Target: cold shock-like protein CspA from Alphaproteobacteria.

Target sequence: MRQIGTVKWYNSTKGYGFITPNDSKKDVFVHSSAILNSGIDELHENQKVEYTLITKNDKISADEIVILNS

Starting nanobody, numbered sequentially: EVQLVESGGGVVQPGGSLRLSCAASGFTSDLYSMYWYRQAAGIERELIAAILLNDYIDYVDSVKGRFTISRDNSENTMYLQMNSLRAEDTGLYYCARTEFIRRGGRLRRIFAESWGQGTLVTVSS

This is the structural model for those sequences.
């Protein structure tokens, strides 16, 4: 369940943001805990990322994030 | 030693086709997400195609329908079939992969920031 998307925005103070998937119209939530567990301090608008789409309690989020040098 | 070697570039006319190869050594390529990037003169490298661990394939809009990424695990090689080539496709083409590192007892995927020499594609009339 890995996908590629583009960081729409990330707010380090609020501790979350959204990723726009390349092949989907629905933005994917990303929490600061997921990016920290991936070894990333923060995300920046327009970064390309590869991530795992996970579902917990009917809520969809991104995990296991890799920044794709583009 | 991990090594990615790009080949198959050349000079073609607009509308032409080329097939690029990315020969992998020192790792088993189907265990990693792999990517094609290109770099035109004076521009930063851009991601153009990806093949992920579950064979999920993604392309940037500018190449969708014209380029096809694939891999042949028996040859440990990834390919990029490029059809309907345009002048804006001219550039140096690179392949890349993820790798795993261990940090704090955890295994994490990262982008491997090691670039080969690439293979040159020139599309000119």

All structures and binding effects below are computed, and none has been tested experimentally.

## Step 1: Y35N+R109W+F111T

The Y35N+R109W+F111T variant is predicted to be strongly detrimental. In the parent, here the starting nanobody, Tyr35 hydrogen-bonds to target Glu50, Tyr35 and Phe111 touch target Leu68, and Arg109 pairs with target Glu64. The variant cannot be placed reliably, and no single substitution can be blamed.

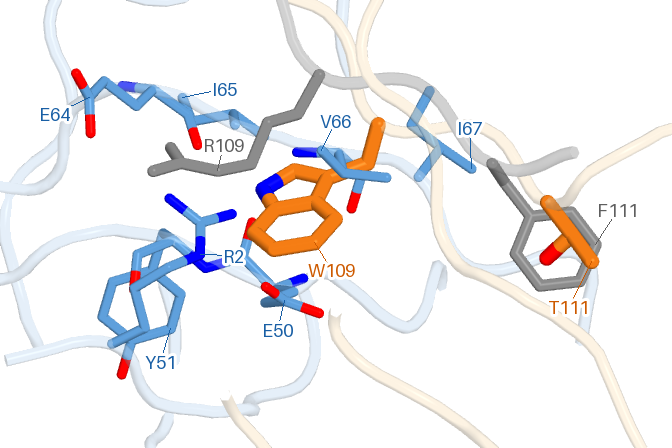
R109W and F111T laid onto the parent's pose near target Arg2, Glu64 and Val66, with old side chains gray, new ones orange and target residues blue. Only one of the repeated predictions is pictured each time, with dashes for its possible hydrogen bonds; some don't hold up in repeat predictions, and the text doesn't count them.

## Step 2: D58S

Introduced into CDR2, D58S greatly improves predicted binding and is carried forward. Serine keeps the hydrogen bond to target Asn22, while a shifted pose brings binder Tyr37, Leu47 and Leu53 against target Asn69, Ile4 and Arg2, respectively. Removing a negative charge near target Asp23 may relieve repulsion.

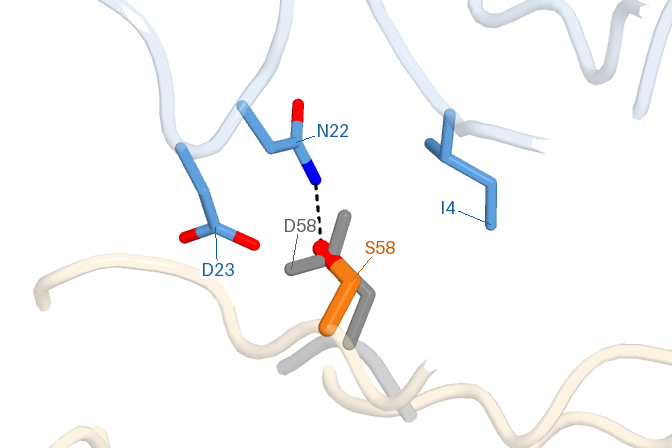
D58S beside target Ile4, Asn22 and Asp23.

## Step 3: L52T+L53H+R109D

For L52T+L53H+R109D, predicted binding is sharply down. The parent's Leu52 lies against target Arg2, Gln3, Ile4 and Glu50, its Leu53 against Arg2, and its Arg109 against Val66. No dependable pose emerges, so lost nonpolar packing is only a possible cause.

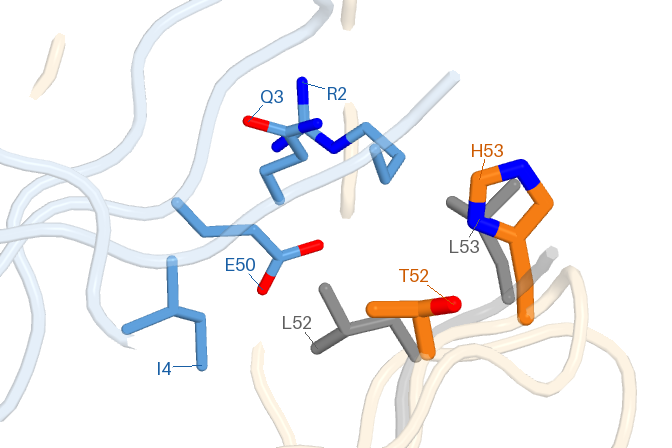
L52T and L53H laid onto the parent's pose near target Arg2, Gln3, Ile4 and Glu50.

## Step 4: N54H

Modelling finds N54H inconsequential, and the parent stays. Histidine gives up asparagine's contact with target Arg2. Elsewhere gains and losses may cancel: binder Tyr35 reaches target Ile4, while binder Arg106 loses its hydrogen bond to target Ser38.

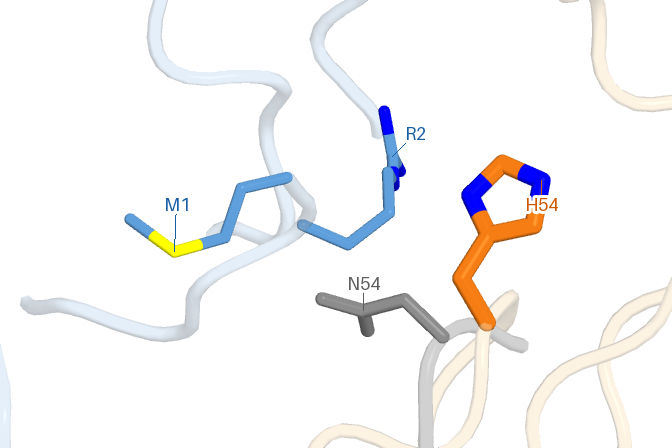
N54H beside target Met1 and Arg2.

## Step 5: L52V

In this binder, L52V has little effect on predicted binding and is not kept. Valine loses target Gln3 but still meets Arg2, Ile4 and Glu50, so a smaller aliphatic side chain appears sufficient.

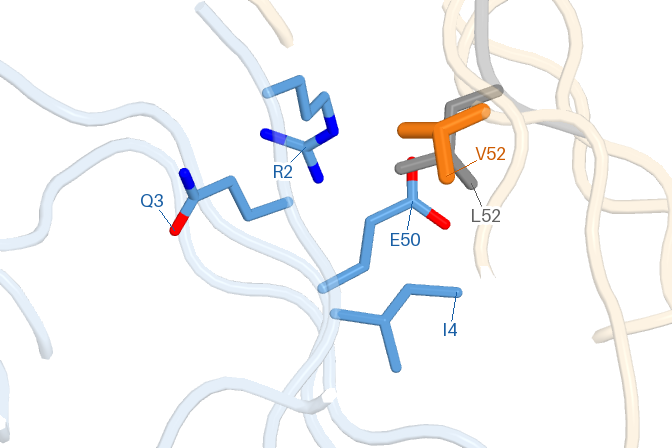
L52V beside target Arg2, Gln3, Ile4 and Glu50.

## Step 6: L52Y

The call for L52Y is a steep drop in predicted binding. The variant has no reliable pose. Since leucine and valine both fit against target Arg2, Ile4 and Glu50, tyrosine is probably too bulky.

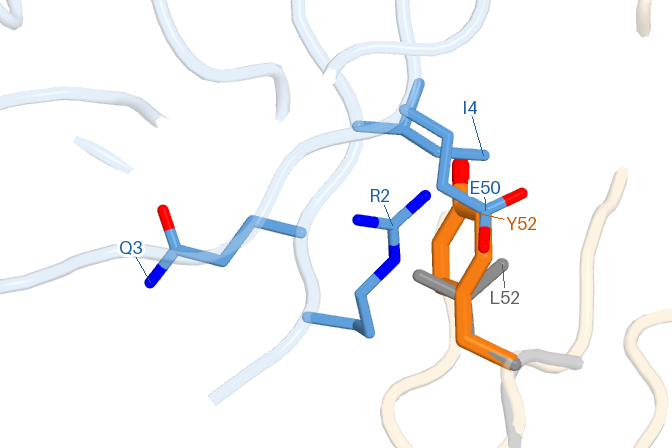
L52Y laid onto the parent's pose near target Arg2, Gln3, Ile4 and Glu50.

## Step 7: N54S+Y56W+S58A

The computed verdict on N54S+Y56W+S58A is strongly detrimental. The pose shifts, and binder residue 54 leaves target Arg2. The parent's Tyr56 and Ser58 hydrogen-bond to target Asp23 and Asn22, whereas their replacements rest on target Met1 and Ile4. Losing these polar anchors may matter, though the effects cannot be separated.

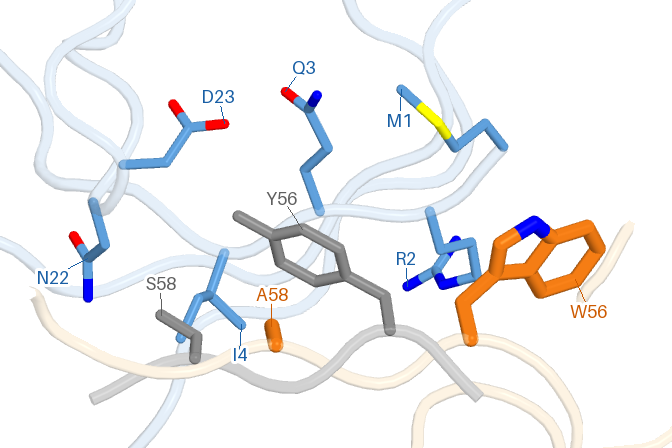
Y56W and S58A near target Met1, Ile4, Asn22 and Asp23.

## Step 8: R106T

Placed in CDR3, R106T impairs predicted binding. Arginine forms a salt bridge with target Asp63, hydrogen-bonds to Ser38 and the Asn37 backbone, and lies against Glu64. Threonine only grazes Glu64, presumably lacking the reach and charge for this acidic patch.

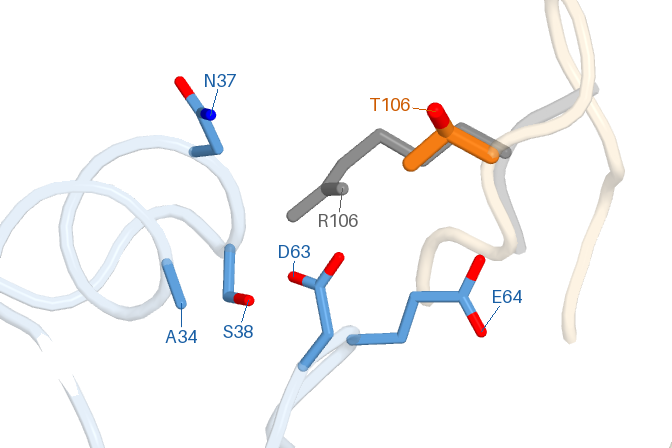
R106T beside target Asn37, Ser38, Asp63 and Glu64.

## Step 9: L107A

With L107A, expected binding falls steeply. Leucine touches target Arg2 and Glu64, and its backbone hydrogen-bonds to Glu64. Alanine holds none of these steadily, suggesting that the larger side chain also positions the loop's backbone.

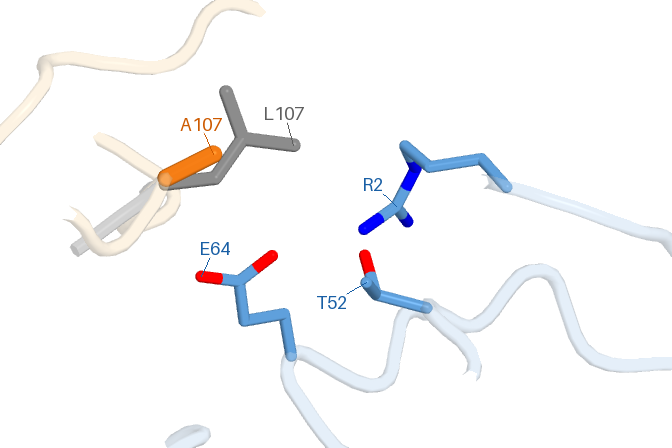
L107A beside target Arg2, Thr52 and Glu64.

## Step 10: S33K+A50L+F100W

S33K+A50L+F100W is modelled as highly detrimental. The parent's Ser33 hydrogen-bonds to target Glu50, its Ala50 brushes Ile4, and its Phe100 covers Arg2 and Val66. All three replacements are larger, so crowding is plausible, but there is no trustworthy pose to confirm it.

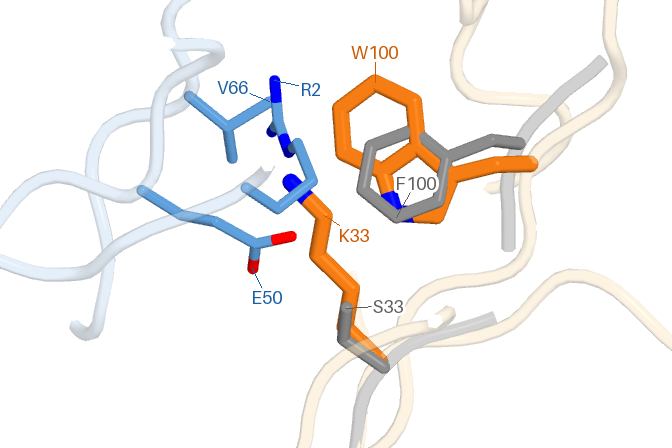
F100W and S33K laid onto the parent's pose near target Arg2, Glu50 and Val66.

## Step 11: N54D

Introducing N54D improves predicted binding, and the variant becomes the parent. Aspartate stays against target Arg2 and adds a hydrogen bond to its backbone. The negative charge probably suits that basic residue. Elsewhere, binder Tyr35, Ser58 and Glu113 gain contacts with target Ile4, Asp23 and Leu68, respectively.

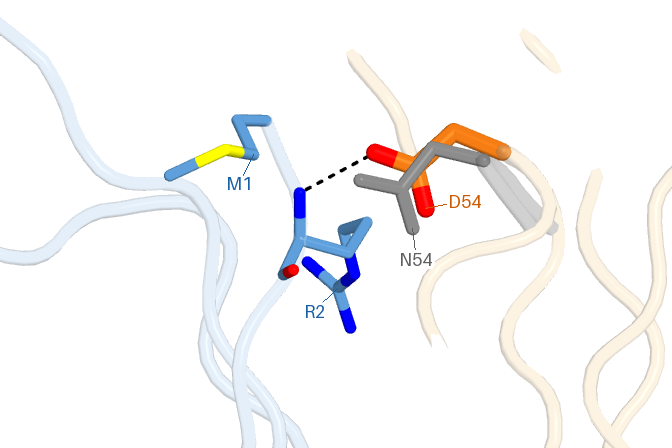
N54D beside target Met1 and Arg2.

## Step 12: I57Y

For I57Y, computed binding is far down. Both side chains only skim target Asp23. Binder Asp54 loses its hydrogen bond to the target Arg2 backbone, suggesting an indirect effect, but the contacts at position 57 do not explain the drop.

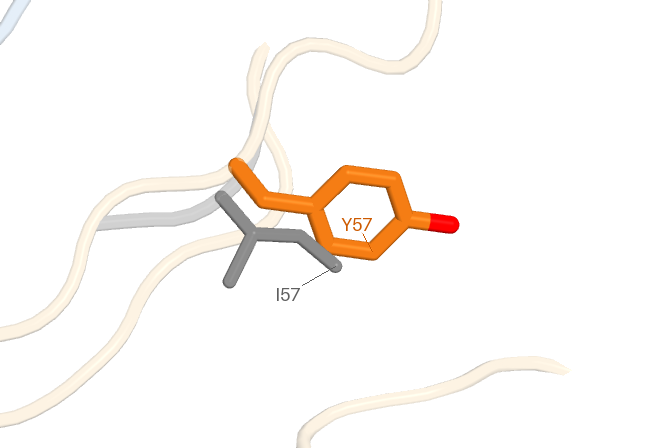
I57Y, with no target residue close enough to draw.

## Step 13: R103V

The R103V variant is predicted to be inconsequential and is not kept. Neither arginine nor valine makes a lasting target contact, which fits the flat result.

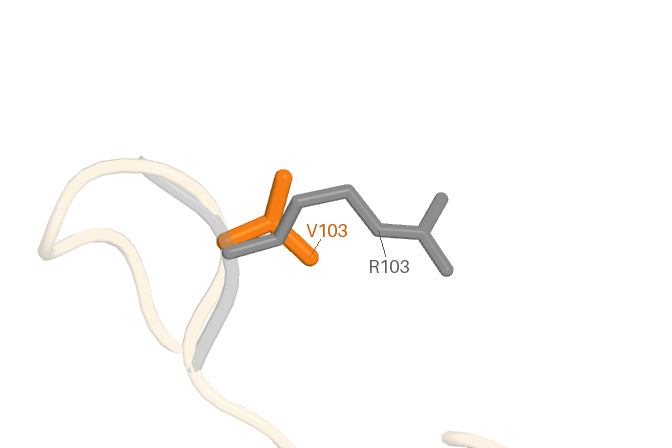
R103V, with no target residue close enough to draw.

## Step 14: R106P

In this parent, R106P severely impairs modelled binding. Proline still touches target Glu64 but loses the Asp63 salt bridge and the Asn37 contacts. Like threonine, it removes arginine's polar network, and it may also distort the loop.

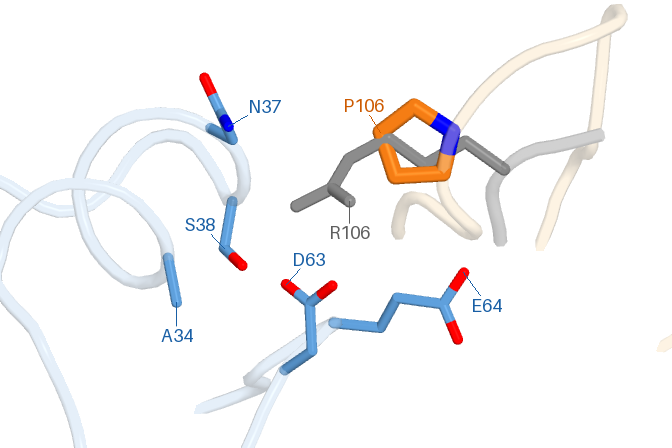
R106P beside target Asn37, Ser38, Asp63 and Glu64.

## Step 15: L53D

The call for L53D is much weaker predicted binding. Leucine rests against target Arg2, which aspartate hardly reaches. The pose shifts, taking binder Tyr35 and Leu47 off target Ile4. Unlike position 54, this position seems to need nonpolar packing more than an opposite charge.

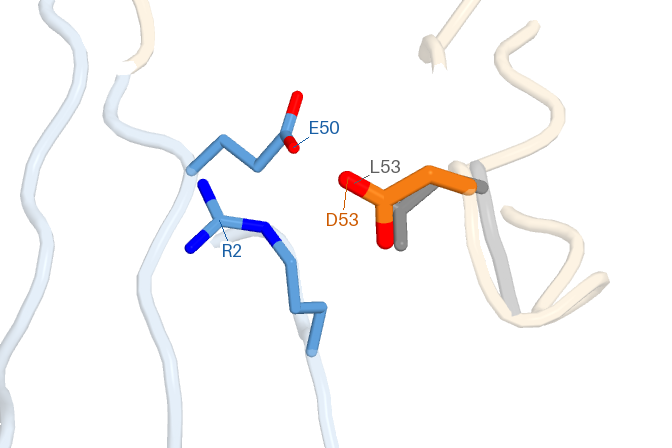
L53D beside target Arg2 and Glu50.

## Step 16: S33R

Modelling rates S33R strongly detrimental. Serine hydrogen-bonds to target Glu50, and although arginine could in principle pair with that acid, no credible pose results. The site probably lacks room, consistent with the variant carrying S33K.

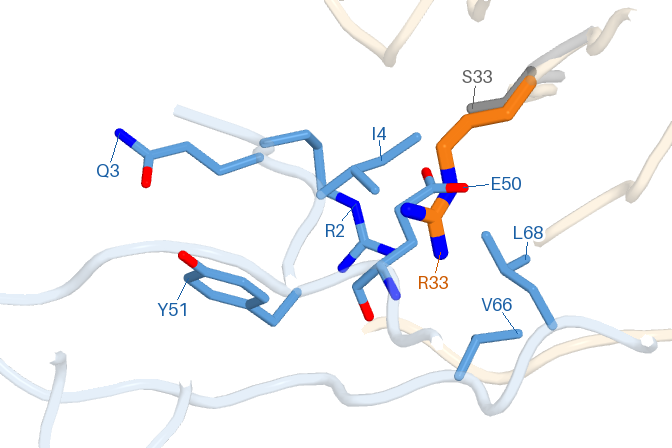
S33R laid onto the parent's pose near target Arg2, Ile4 and Glu50.

## Step 17: I101T+R103V+F111G

Introduced together, I101T+R103V+F111G improve predicted binding and are carried forward. None of these positions holds a steady target contact before or after, as binder Phe111 no longer lies on target Leu68 in this parent. The contacts do not explain the gain. R103V alone is neutral, which points to the other substitutions or the combination.

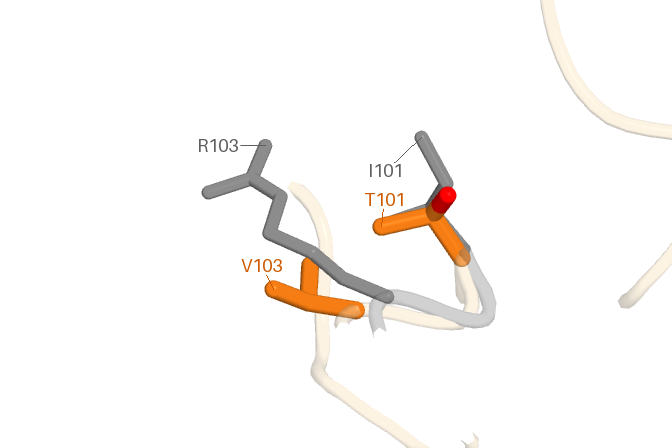
I101T and R103V, with no target residue close enough to draw.

## Step 18: E113W

With E113W, predicted binding is down. Tryptophan keeps the contact with target Leu68 but loses glutamate's hydrogen bond to the Asn69 backbone. Extra nonpolar surface apparently does not compensate.

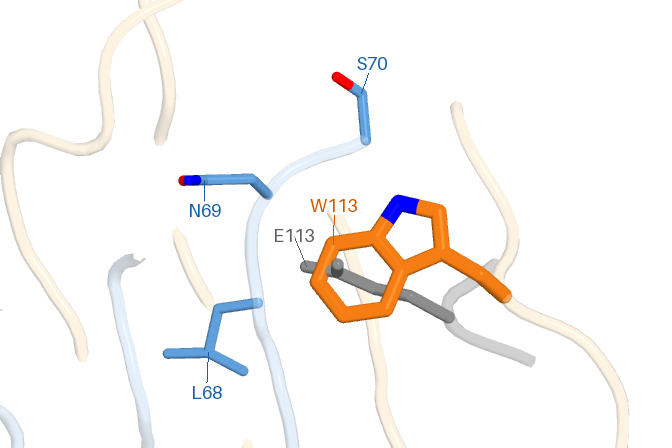
E113W beside target Leu68, Asn69 and Ser70.

## Step 19: F100N

The F100N variant is computed to be highly detrimental. Phenylalanine spans target Arg2 and Val66, whereas asparagine only brushes Val66. Binder Arg106 also loses its hydrogen bonds to target Asn37 and Ser38, so the ring may help seat CDR3.

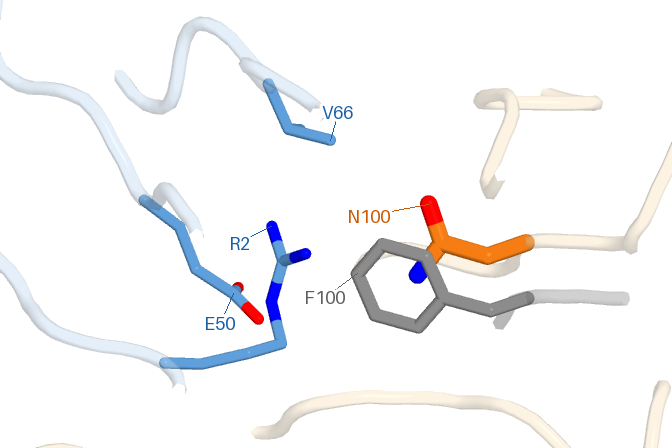
F100N beside target Arg2, Glu50 and Val66.

## Overall best

The best design carries N54D+D58S+I101T+R103V+F111G. It is predicted to bind far better than the start, with a confidently modelled interface.

Final sequence: EVQLVESGGGVVQPGGSLRLSCAASGFTSDLYSMYWYRQAAGIERELIAAILLDDYISYVDSVKGRFTISRDNSENTMYLQMNSLRAEDTGLYYCARTEFTRVGGRLRRIGAESWGQGTLVTVSS

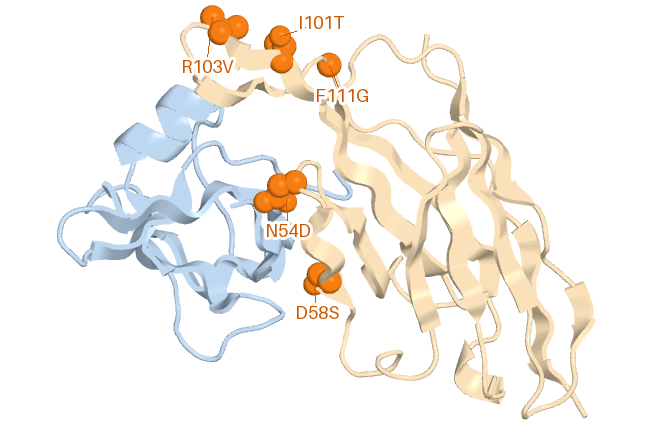
The final complex, with the target pale blue, the binder pale orange and side chains that differ from the start as orange spheres.

## What this target wants

Around target Arg2, Ile4 and Glu50, the predictions favor closely fitting nonpolar side chains: leucine or valine at binder position 52, leucine at 53 and 107, and phenylalanine at 100. They also favor aspartate at 54, bonded to the target Arg2 backbone, and a small hydrogen-bonding serine at 33, facing target Glu50.

Near target Asn22 and Asp23, they prefer neutral serine to aspartate at binder position 58. In CDR3, they favor Arg106 reaching target Asn37, Ser38 and Asp63, and Glu113 bonded to the target Asn69 backbone. Binder Tyr35 and Tyr56 supply both packing and hydrogen bonds, though neither is varied alone.

The models disfavor bulky replacements at binder positions 33, 52, 57 and 113, aspartate at 53, and shortened side chains at 100, 106 and 107. An opposite charge on the target appears useful only where the binder's side chain also fits.